# Fitting a minibinder to a DUF4142 protein

How can a small protein grip a surface where greasy side chains lie among charged and polar ones? Burying hydrocarbon releases ordered water, but burying a polar group costs energy unless it finds a partner. That is the problem posed by a largely helical site on a DUF4142 domain-containing protein from Pseudomonadota.

Target sequence: MLNEGPQTPKPEEFAASMAESDGYELAAAQTGLAQSRHPQVRAFAQRMLTEHENSARTLRDAAKAAGLKPPNAHVGGDQSRFLASLQSLRGAEFDNEYGRQQMLALTSALTMARGYAAKGSDENLRRFAASSARIIDGHLQMARQLQQSLK

Starting binder, 68 residues: MYTREDVEMALFFFATYYREVDSSDFNEDPVISYPDDDTAVAEFESLDGRRYRFTLSEDSVSLERLDR

Folding the sequences together gives this model.
């Protein structure tokens, strides 16, 4: 559950944050499909690619309905550093770091989506956030299972 | 148990959520504590002097602004 934070983001800020989350997940999944030979890592990455492509499209529709300029999925500054770290790795080192990043990224994204679904000011983005939270929760459960299989 | 790097990474993924905490504004050396094996807490000050407590657990993160 999201604890009381400083302030619930404005609709534009939430949309931008979700676009960065989608951008990171897409890039990380693409890297996993390019660099991993582990069947379970590849299966996870493929699902992440498909579902975050859909999220990026749905986010644009929700932002438009909210009267905002639809954001493009993209990678933010610190996320670029994390992706570079992934891209530098191969084999089991890649697989382990990908799983680690997924656990941390999805936990943060889930908290963000749940927070906006509960307290966001725009109804269109709140519906997007609620739907996204359910999907991200499923991704987090799969990431936990993946991490266990990588032991 | 989470490493300092895990906590910082989770915080950076979360920071865009509130927008008032920018990764470029983080103190380079947050004070990290471990209330239990599955929880890490980072207390830090942003460059503009605001103090924060970030909590990382297996199923959630949280960020609190600490007022004095």
């Amino acid at each position: 559950m999201l604890n009381e934070g400083p302030q619930t983001p404005k609709p534009e800020e939430f949309a931008a944050s979700m676009a960065e989350s989608d951008g990171y997940e897409l890039a990380a999944a693409q890297t996993g499909l390019a660099q991993s030979r582990h069947p379970q890592v590849r299966a996870f990455a493929q699902r992440m690619l498909t579902e975050h492509e859909n999220s990026a499209r749905t986010l644009r529709d929700a932002a438009k309905a909210a009267g905002l300029k639809p954001p493009n999925a993209h990678v933010g500054g610190d996320q670029s550093r994390f992706l570079a770290s992934l891209q530098s790795l191969r084999g089991a080192e890649f697989d382990n770091e990908y799983g680690r990043q997924q656990m941390l990224a999805l936990t943060s994204a889930l908290t963000m989506a749940r927070g906006y679904a509960a307290k966001g000011s725009d109804e269109n983005l709140r519906r997007f956030a609620a739907s996204s939270a359910r999907i991200i929760d499923g991704h987090l459960q799969m990431a936990r299972q993946l991490q266990q299989s990588l032991k | 148990m989470y490493t300092r790097e895990d906590v910082e990474m989770a915080l950076f993924f979360f920071a865009t959520y509130y927008r008032e905490v920018d990764s470029s504004d983080f103190n380079e050396d947050p004070v990290i504590s471990y209330p239990d094996d599955d929880t890490a807490v980072a207390e830090f000050e942003s460059l503009d002097g605001r103090r924060y407590r970030f909590t990382l657990s297996e199923d959630s993160v949280s960020l609190e602004r600490l007022d004095r």

All structures and binding effects here are computed rather than measured, and they may be mistaken. Each mutant is built from, and compared with, the best design so far, called the template.

## Mutant 1

Q: What happens when the binder's first helix takes Phe12 to Tyr, Phe13 to Ile, Phe14 to Tyr and Tyr17 to Leu?

A: The mutant is predicted to bind more weakly, so the template stays. Binder Phe13 lies against target Tyr24, Gln79, Phe82, Leu104 and Ala105, whereas Ile keeps only Phe82 and Ala105. Binder Leu17 trades target Met112 for Ser17, Ser21 and Ser108, while the new tyrosines behave like the rings they replace. Lost ring packing is a plausible cause, though no change is isolated.

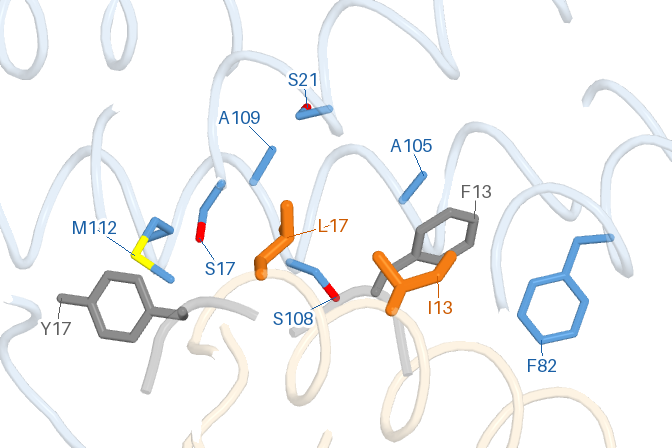
Binder Tyr17 to Leu and Phe13 to Ile near target Ser17, Phe82 and Met112, with old side chains gray, new ones orange and target residues blue. Each close-up shows one of several predicted models, with close polar atoms joined by dashes; a bond that most other predictions lack is treated as absent in the text.

## Mutant 2

Q: What does Tyr17 to Phe do in the same helix?

A: Predicted binding is about the same, and the template is kept. Tyr rests on target Met112; Phe does too, and also meets Ser17, Met18 and Ala109. The hydroxyl appears dispensable when the ring remains.

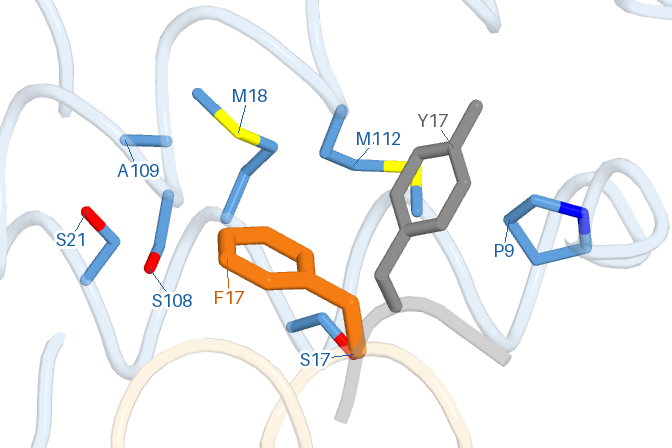
Binder Tyr17 to Phe among target Ser17, Met18, Ala109 and Met112.

## Mutant 3

Q: How does Ser60 to Tyr, in the binder's fourth strand, fare?

A: This mutant is predicted to bind more tightly and becomes the template. Both side chains only graze target Thr107 and Thr111, so the contacts do not explain the gain. Tyrosine suits β-strands and might steady the binder's edge.

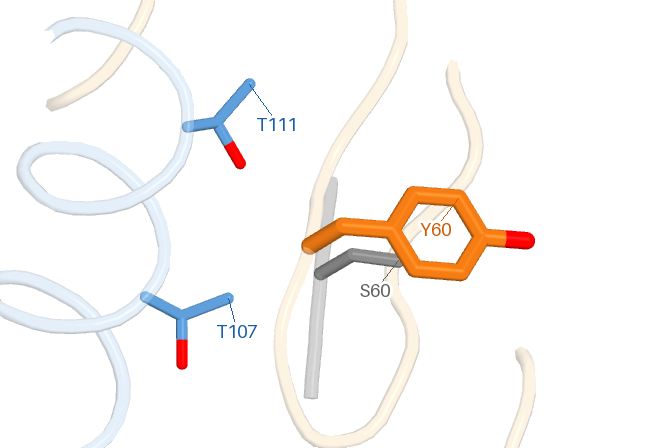
Binder Ser60 to Tyr beside target Thr107 and Thr111.

## Mutant 4

Q: What follows from Tyr60 to Ala?

A: The change is computed to be unfavorable, and Tyr60 stays. Ala brushes the same target threonines. Elsewhere some packing is gained, but binder Tyr17 loses a hydrogen bond to target Ser21, and binder Leu56 leaves target Leu104. A large residue at position 60 may help indirectly, by positioning other parts of the binder.

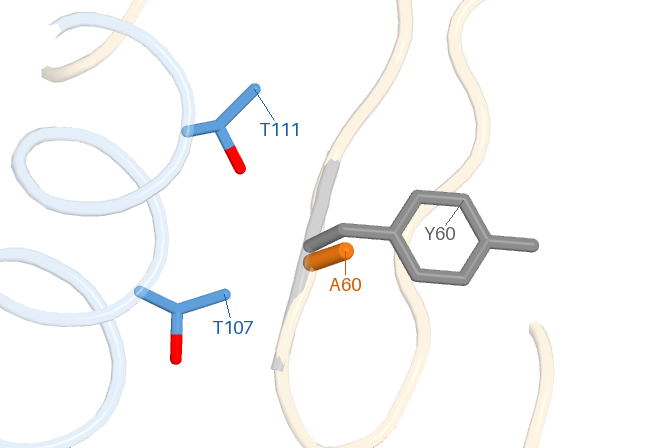
Binder Tyr60 to Ala beside target Thr107 and Thr111.

## Mutant 5

Q: What if the first helix takes Glu5 to Asp, Met9 to Ile and Phe12 to His, and the third strand takes Leu56 to Lys?

A: Predicted binding is far weaker, and the changes are dropped. Binder Met9 spans target Phe82, Arg100, Gln101 and Leu104, but the shorter, branched Ile reaches only Phe82 and Leu104. Binder Lys56 abandons target Leu104 for Thr107. Binder Asp5 keeps the salt bridge to target Arg100, and binder His12 hydrogen-bonds to target Asp78. These polar links probably cannot repay the lost nonpolar packing, though the blame cannot be divided.

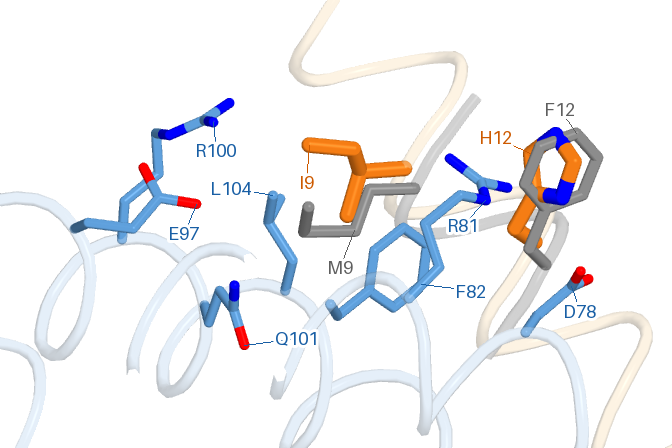
Binder Met9 to Ile and Phe12 to His near target Asp78, Phe82, Arg100 and Leu104.

## Mutant 6

Q: How does the binder respond to helical Asp6 to Lys and Ala10 to Phe, with Glu58 to Asp in a loop and Leu63 to Tyr in the fourth strand?

A: It is predicted to bind far more weakly, so the template stands. No reliable bound arrangement emerges, leaving only the old contacts as clues. Binder Asp6 pairs with target Arg100, which Lys could repel. Binder Ala10 sits close against target Leu104 and Ser108, where Phe may not fit. Binder Glu58 hydrogen-bonds to target Arg144, and binder Leu63 skims target Gly5. Any of the changes could contribute.

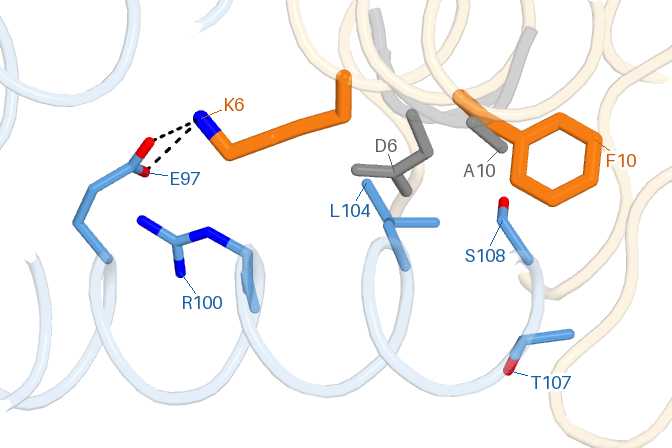
Binder Asp6 to Lys and Ala10 to Phe with target Arg100, Leu104 and Ser108.

## Mutant 7

Q: What is the effect of Phe12 to Gln in the first helix?

A: The change is computed to be roughly neutral and is not adopted. Phe covers target Asp78, Arg81 and Phe82, while Gln keeps only Phe82. This partly charged patch apparently does not need a ring.

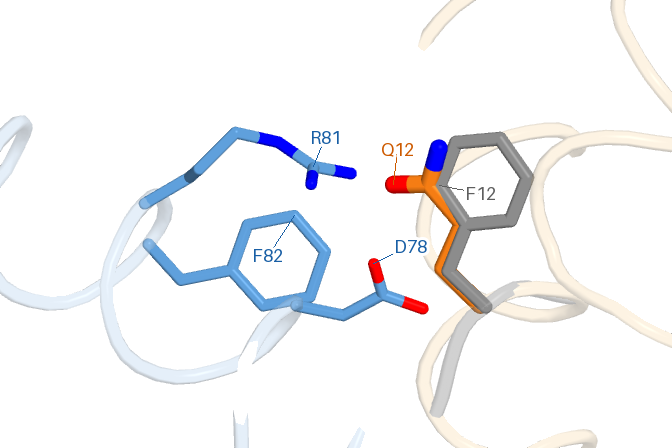
Binder Phe12 to Gln near target Asp78, Arg81 and Phe82.

## Mutant 8

Q: And Phe14 to Gln, further along that helix?

A: Weaker binding is predicted, so Phe14 remains. Its ring nestles against target Pro6, Ser108 and Thr111, whereas Gln merely skims the last two. Binder Tyr17 also loses its hold on target Ser17, Ser21 and Ala109. The ring may both fill space and brace its neighbor.

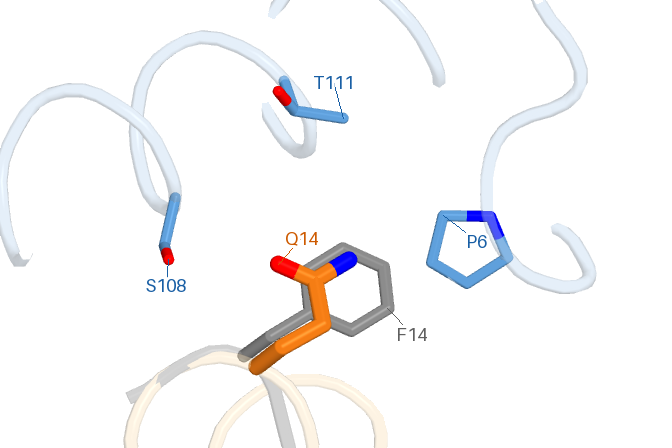
Binder Phe14 to Gln near target Pro6, Ser108 and Thr111.

## Mutant 9

Q: What comes of Met9 to Gln in the first helix?

A: This is computed to be strongly unfavorable, and Met9 is retained. Gln still meets target Phe82 and forms a hydrogen bond to Arg100, but gives up Met's packing on Arg100, Gln101 and Leu104. The two side chains are similar in length, so the likely problem is putting a water-loving amide in a greasy recess.

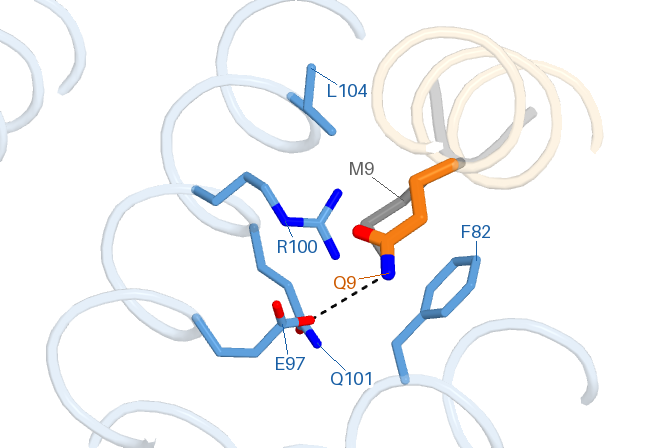
Binder Met9 to Gln among target Phe82, Arg100, Gln101 and Leu104.

## Mutant 10

Q: How do Thr16 to Gln in the first helix, Tyr52 to Trp in the third strand, and the loop changes Ser57 to Gly and Asp59 to Arg perform together?

A: They are computed to be favorable, and all enter the template. Binder Gln16 trades packing on target Glu20 for a hydrogen bond to target Gln79. Where binder Asp59 only grazed the surface, Arg forms a salt bridge with target Asp137 and leans on Leu140 and Arg144, despite the latter's like charge. Binder Glu58 gains a salt bridge to target Arg144, while binder positions 52 and 57 show little or no contact. The new polar pairings may help, but no change can be credited alone.

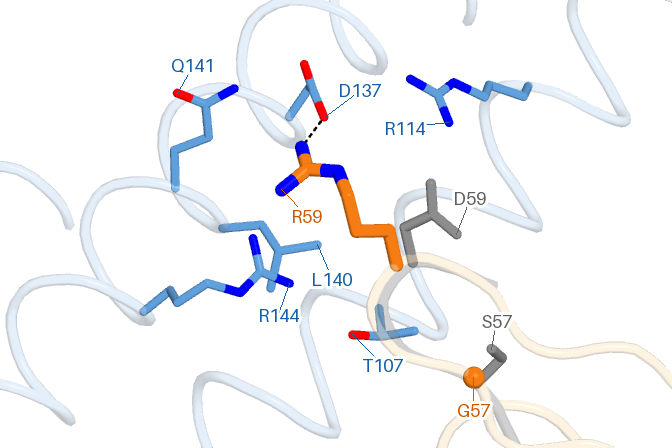
Binder Asp59 to Arg and Ser57 to Gly near target Thr107, Asp137, Leu140 and Arg144.

## Mutant 11

Q: What results from helical Glu5 to Ser and Phe12 to Lys, plus Asp22 to Arg and Leu47 to Lys in loops?

A: Tighter binding is predicted, making this the new template. Binder Arg22 forms a salt bridge with target Glu20, where Asp had no lasting contact. Binder Ser5 turns a glancing contact with target Arg100 into a hydrogen bond. Binder Lys12 keeps target Phe82 and adds Asp78, while position 47 stays clear of the target. Added positive charge plausibly suits these acidic patches, although the gain belongs to the set.

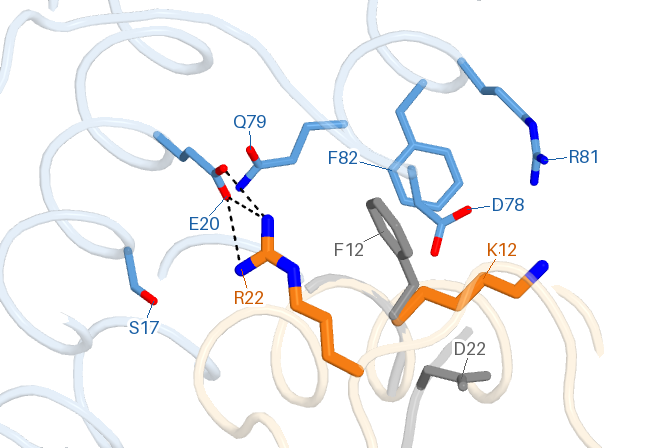
Binder Phe12 to Lys and Asp22 to Arg near target Glu20, Asp78 and Phe82.

## Mutant 12

Q: What about Tyr2 to Phe and Glu20 to Met in binder loops, helical Ser5 to Met, and Glu64 to Tyr in the fourth strand?

A: The combination is computed to be highly unfavorable and is discarded. Binder Met20 loses Glu's packing on target Pro6 and Gln7 and its hydrogen bond to the Gln7 backbone. Binder Met5 loses Ser's hydrogen bond to target Arg100. Binder Tyr64 shifts from target Asn3 to Glu4, and binder Phe2 loses a faint contact with target Leu104. Binder Phe13 also slips off target Gln79 and Leu104. Replacing polar partners with greasy groups may unseat the helix, but the causes are entangled.

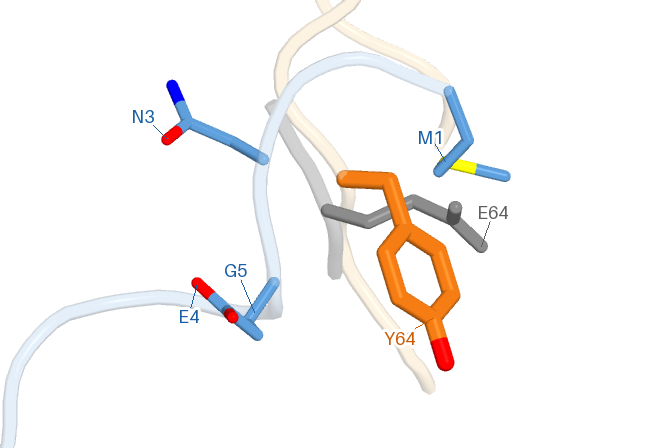
Binder Glu64 to Tyr beside target Asn3, Glu4 and Gly5.

## Mutant 13

Q: What does Arg19 to Pro do in the loop after the first helix?

A: Predicted binding hardly moves, and Arg19 stays. Pro still rests on target Glu13 but cannot form Arg's salt bridge with it. It also removes a positive charge near target Lys10, so the two effects may cancel.

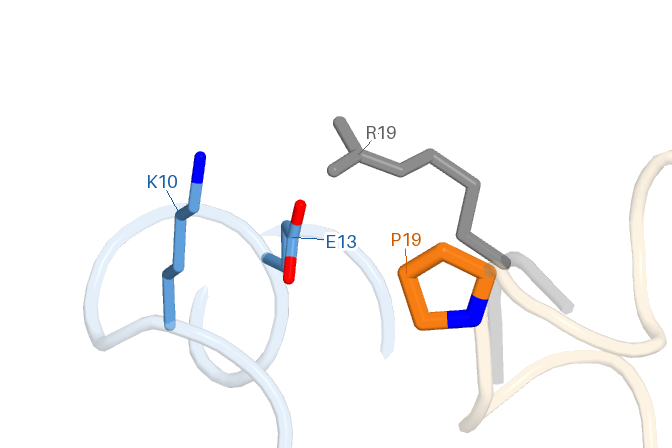
Binder Arg19 to Pro near target Lys10 and Glu13.

## Mutant 14

Q: How does Tyr60 to His compare in the fourth strand?

A: The two are predicted to bind about equally, so Tyr is kept. His makes the same slight contact with target Thr107 and Thr111. Since Ser and Ala are less favorable here, an aromatic ring may be the useful feature.

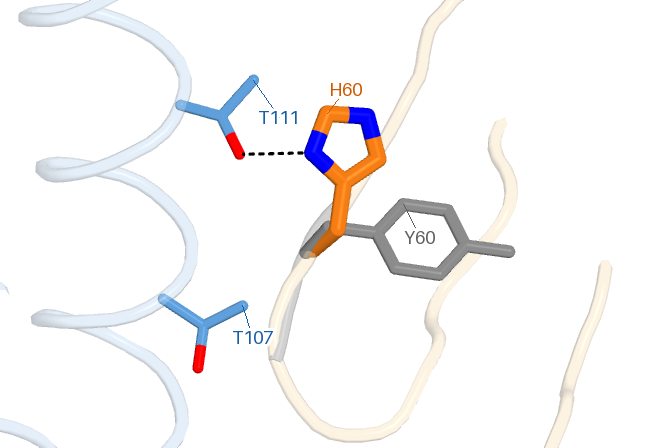
Binder Tyr60 to His beside target Thr107 and Thr111.

## Mutant 15

Q: What happens with Tyr17 to Met in the first helix?

A: The mutant is predicted to bind more weakly and is set aside. Met keeps target Ser17 and Met112 but loses Ala109 and Ser21, including the hydrogen bond to Ser21. Because Phe is tolerated in an earlier template, the missing ring probably matters more than the missing hydroxyl.

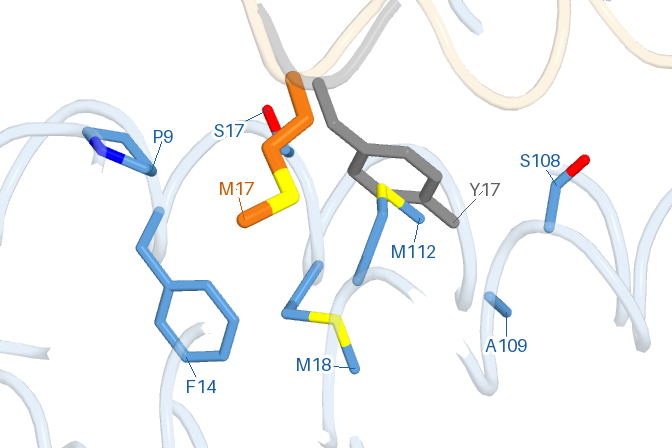
Binder Tyr17 to Met among target Ser17, Ala109 and Met112.

## Mutant 16

Q: What is the result of Arg19 to Pro and Arg22 to Ser in a loop, with Trp52 to Tyr and Tyr60 to Ser in the strands?

A: Together they are computed to be unfavorable, leaving the template unchanged. Binder positions 19 and 22 lose their salt bridges to target Glu13 and Glu20. Binder Trp52 lies on target Pro6 in this template, and Tyr scarcely reaches it. Binder Ser60 grazes the usual target threonines but undoes an earlier gain. Pro19 is neutral alone, which suggests that the other changes, or the combination, are responsible.

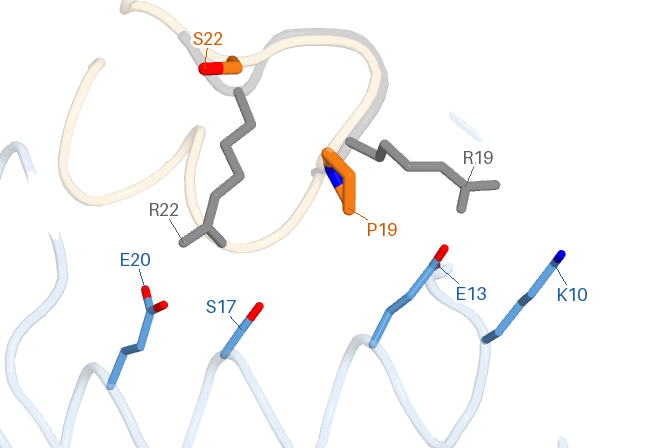
Binder Arg19 to Pro and Arg22 to Ser near target Lys10, Glu13 and Glu20.

## What this target wants

The best design is mutant 11, which also carries the changes of mutants 3 and 10. It is predicted to bind far more tightly than the start, with a confidently modelled interface.

Final sequence: MYTRSDVEMALKFFAQYYREVRSSDFNEDPVISYPDDDTAVAEFESKDGRRWRFTLGERYVSLERLDR

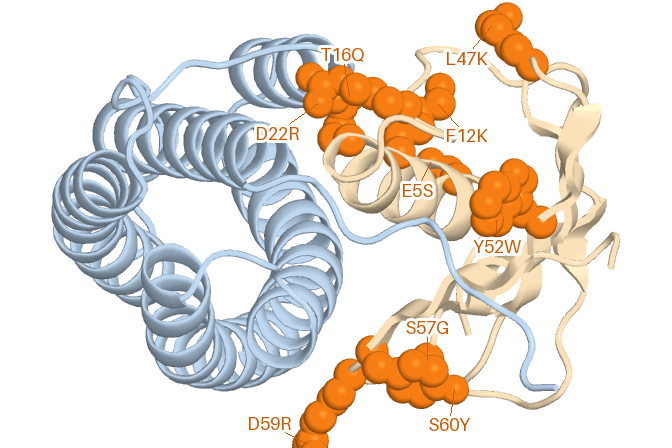
The final complex, with the target pale blue, the binder pale orange and side chains that differ from the start as orange spheres.

The predictions favor a nonpolar face on the binder's first helix. Binder Met9 and Phe13 cover the patch around target Phe82 and Leu104, with small Ala10 and the strand residue Leu56 alongside. Binder Phe14 and an aromatic ring at 17 cover the region around target Met112. Binder position 60 also favors a ring, despite little direct contact, while position 12 tolerates polar side chains.

Around this core, the favored design has complementary polar groups, though their support comes from grouped changes. Binder Ser5 and Asp6 meet target Arg100, binder Arg22 meets target Glu20, binder Glu58 meets target Arg144, and binder Glu20 meets the backbone of target Gln7.

The predictions most clearly disfavor Gln at binder positions 9 and 14, Met at 17, and Ala or Ser at 60. More tentatively, they argue against shrinking Phe13, enlarging Ala10, placing positive charge at 6, or making the polar rim greasy.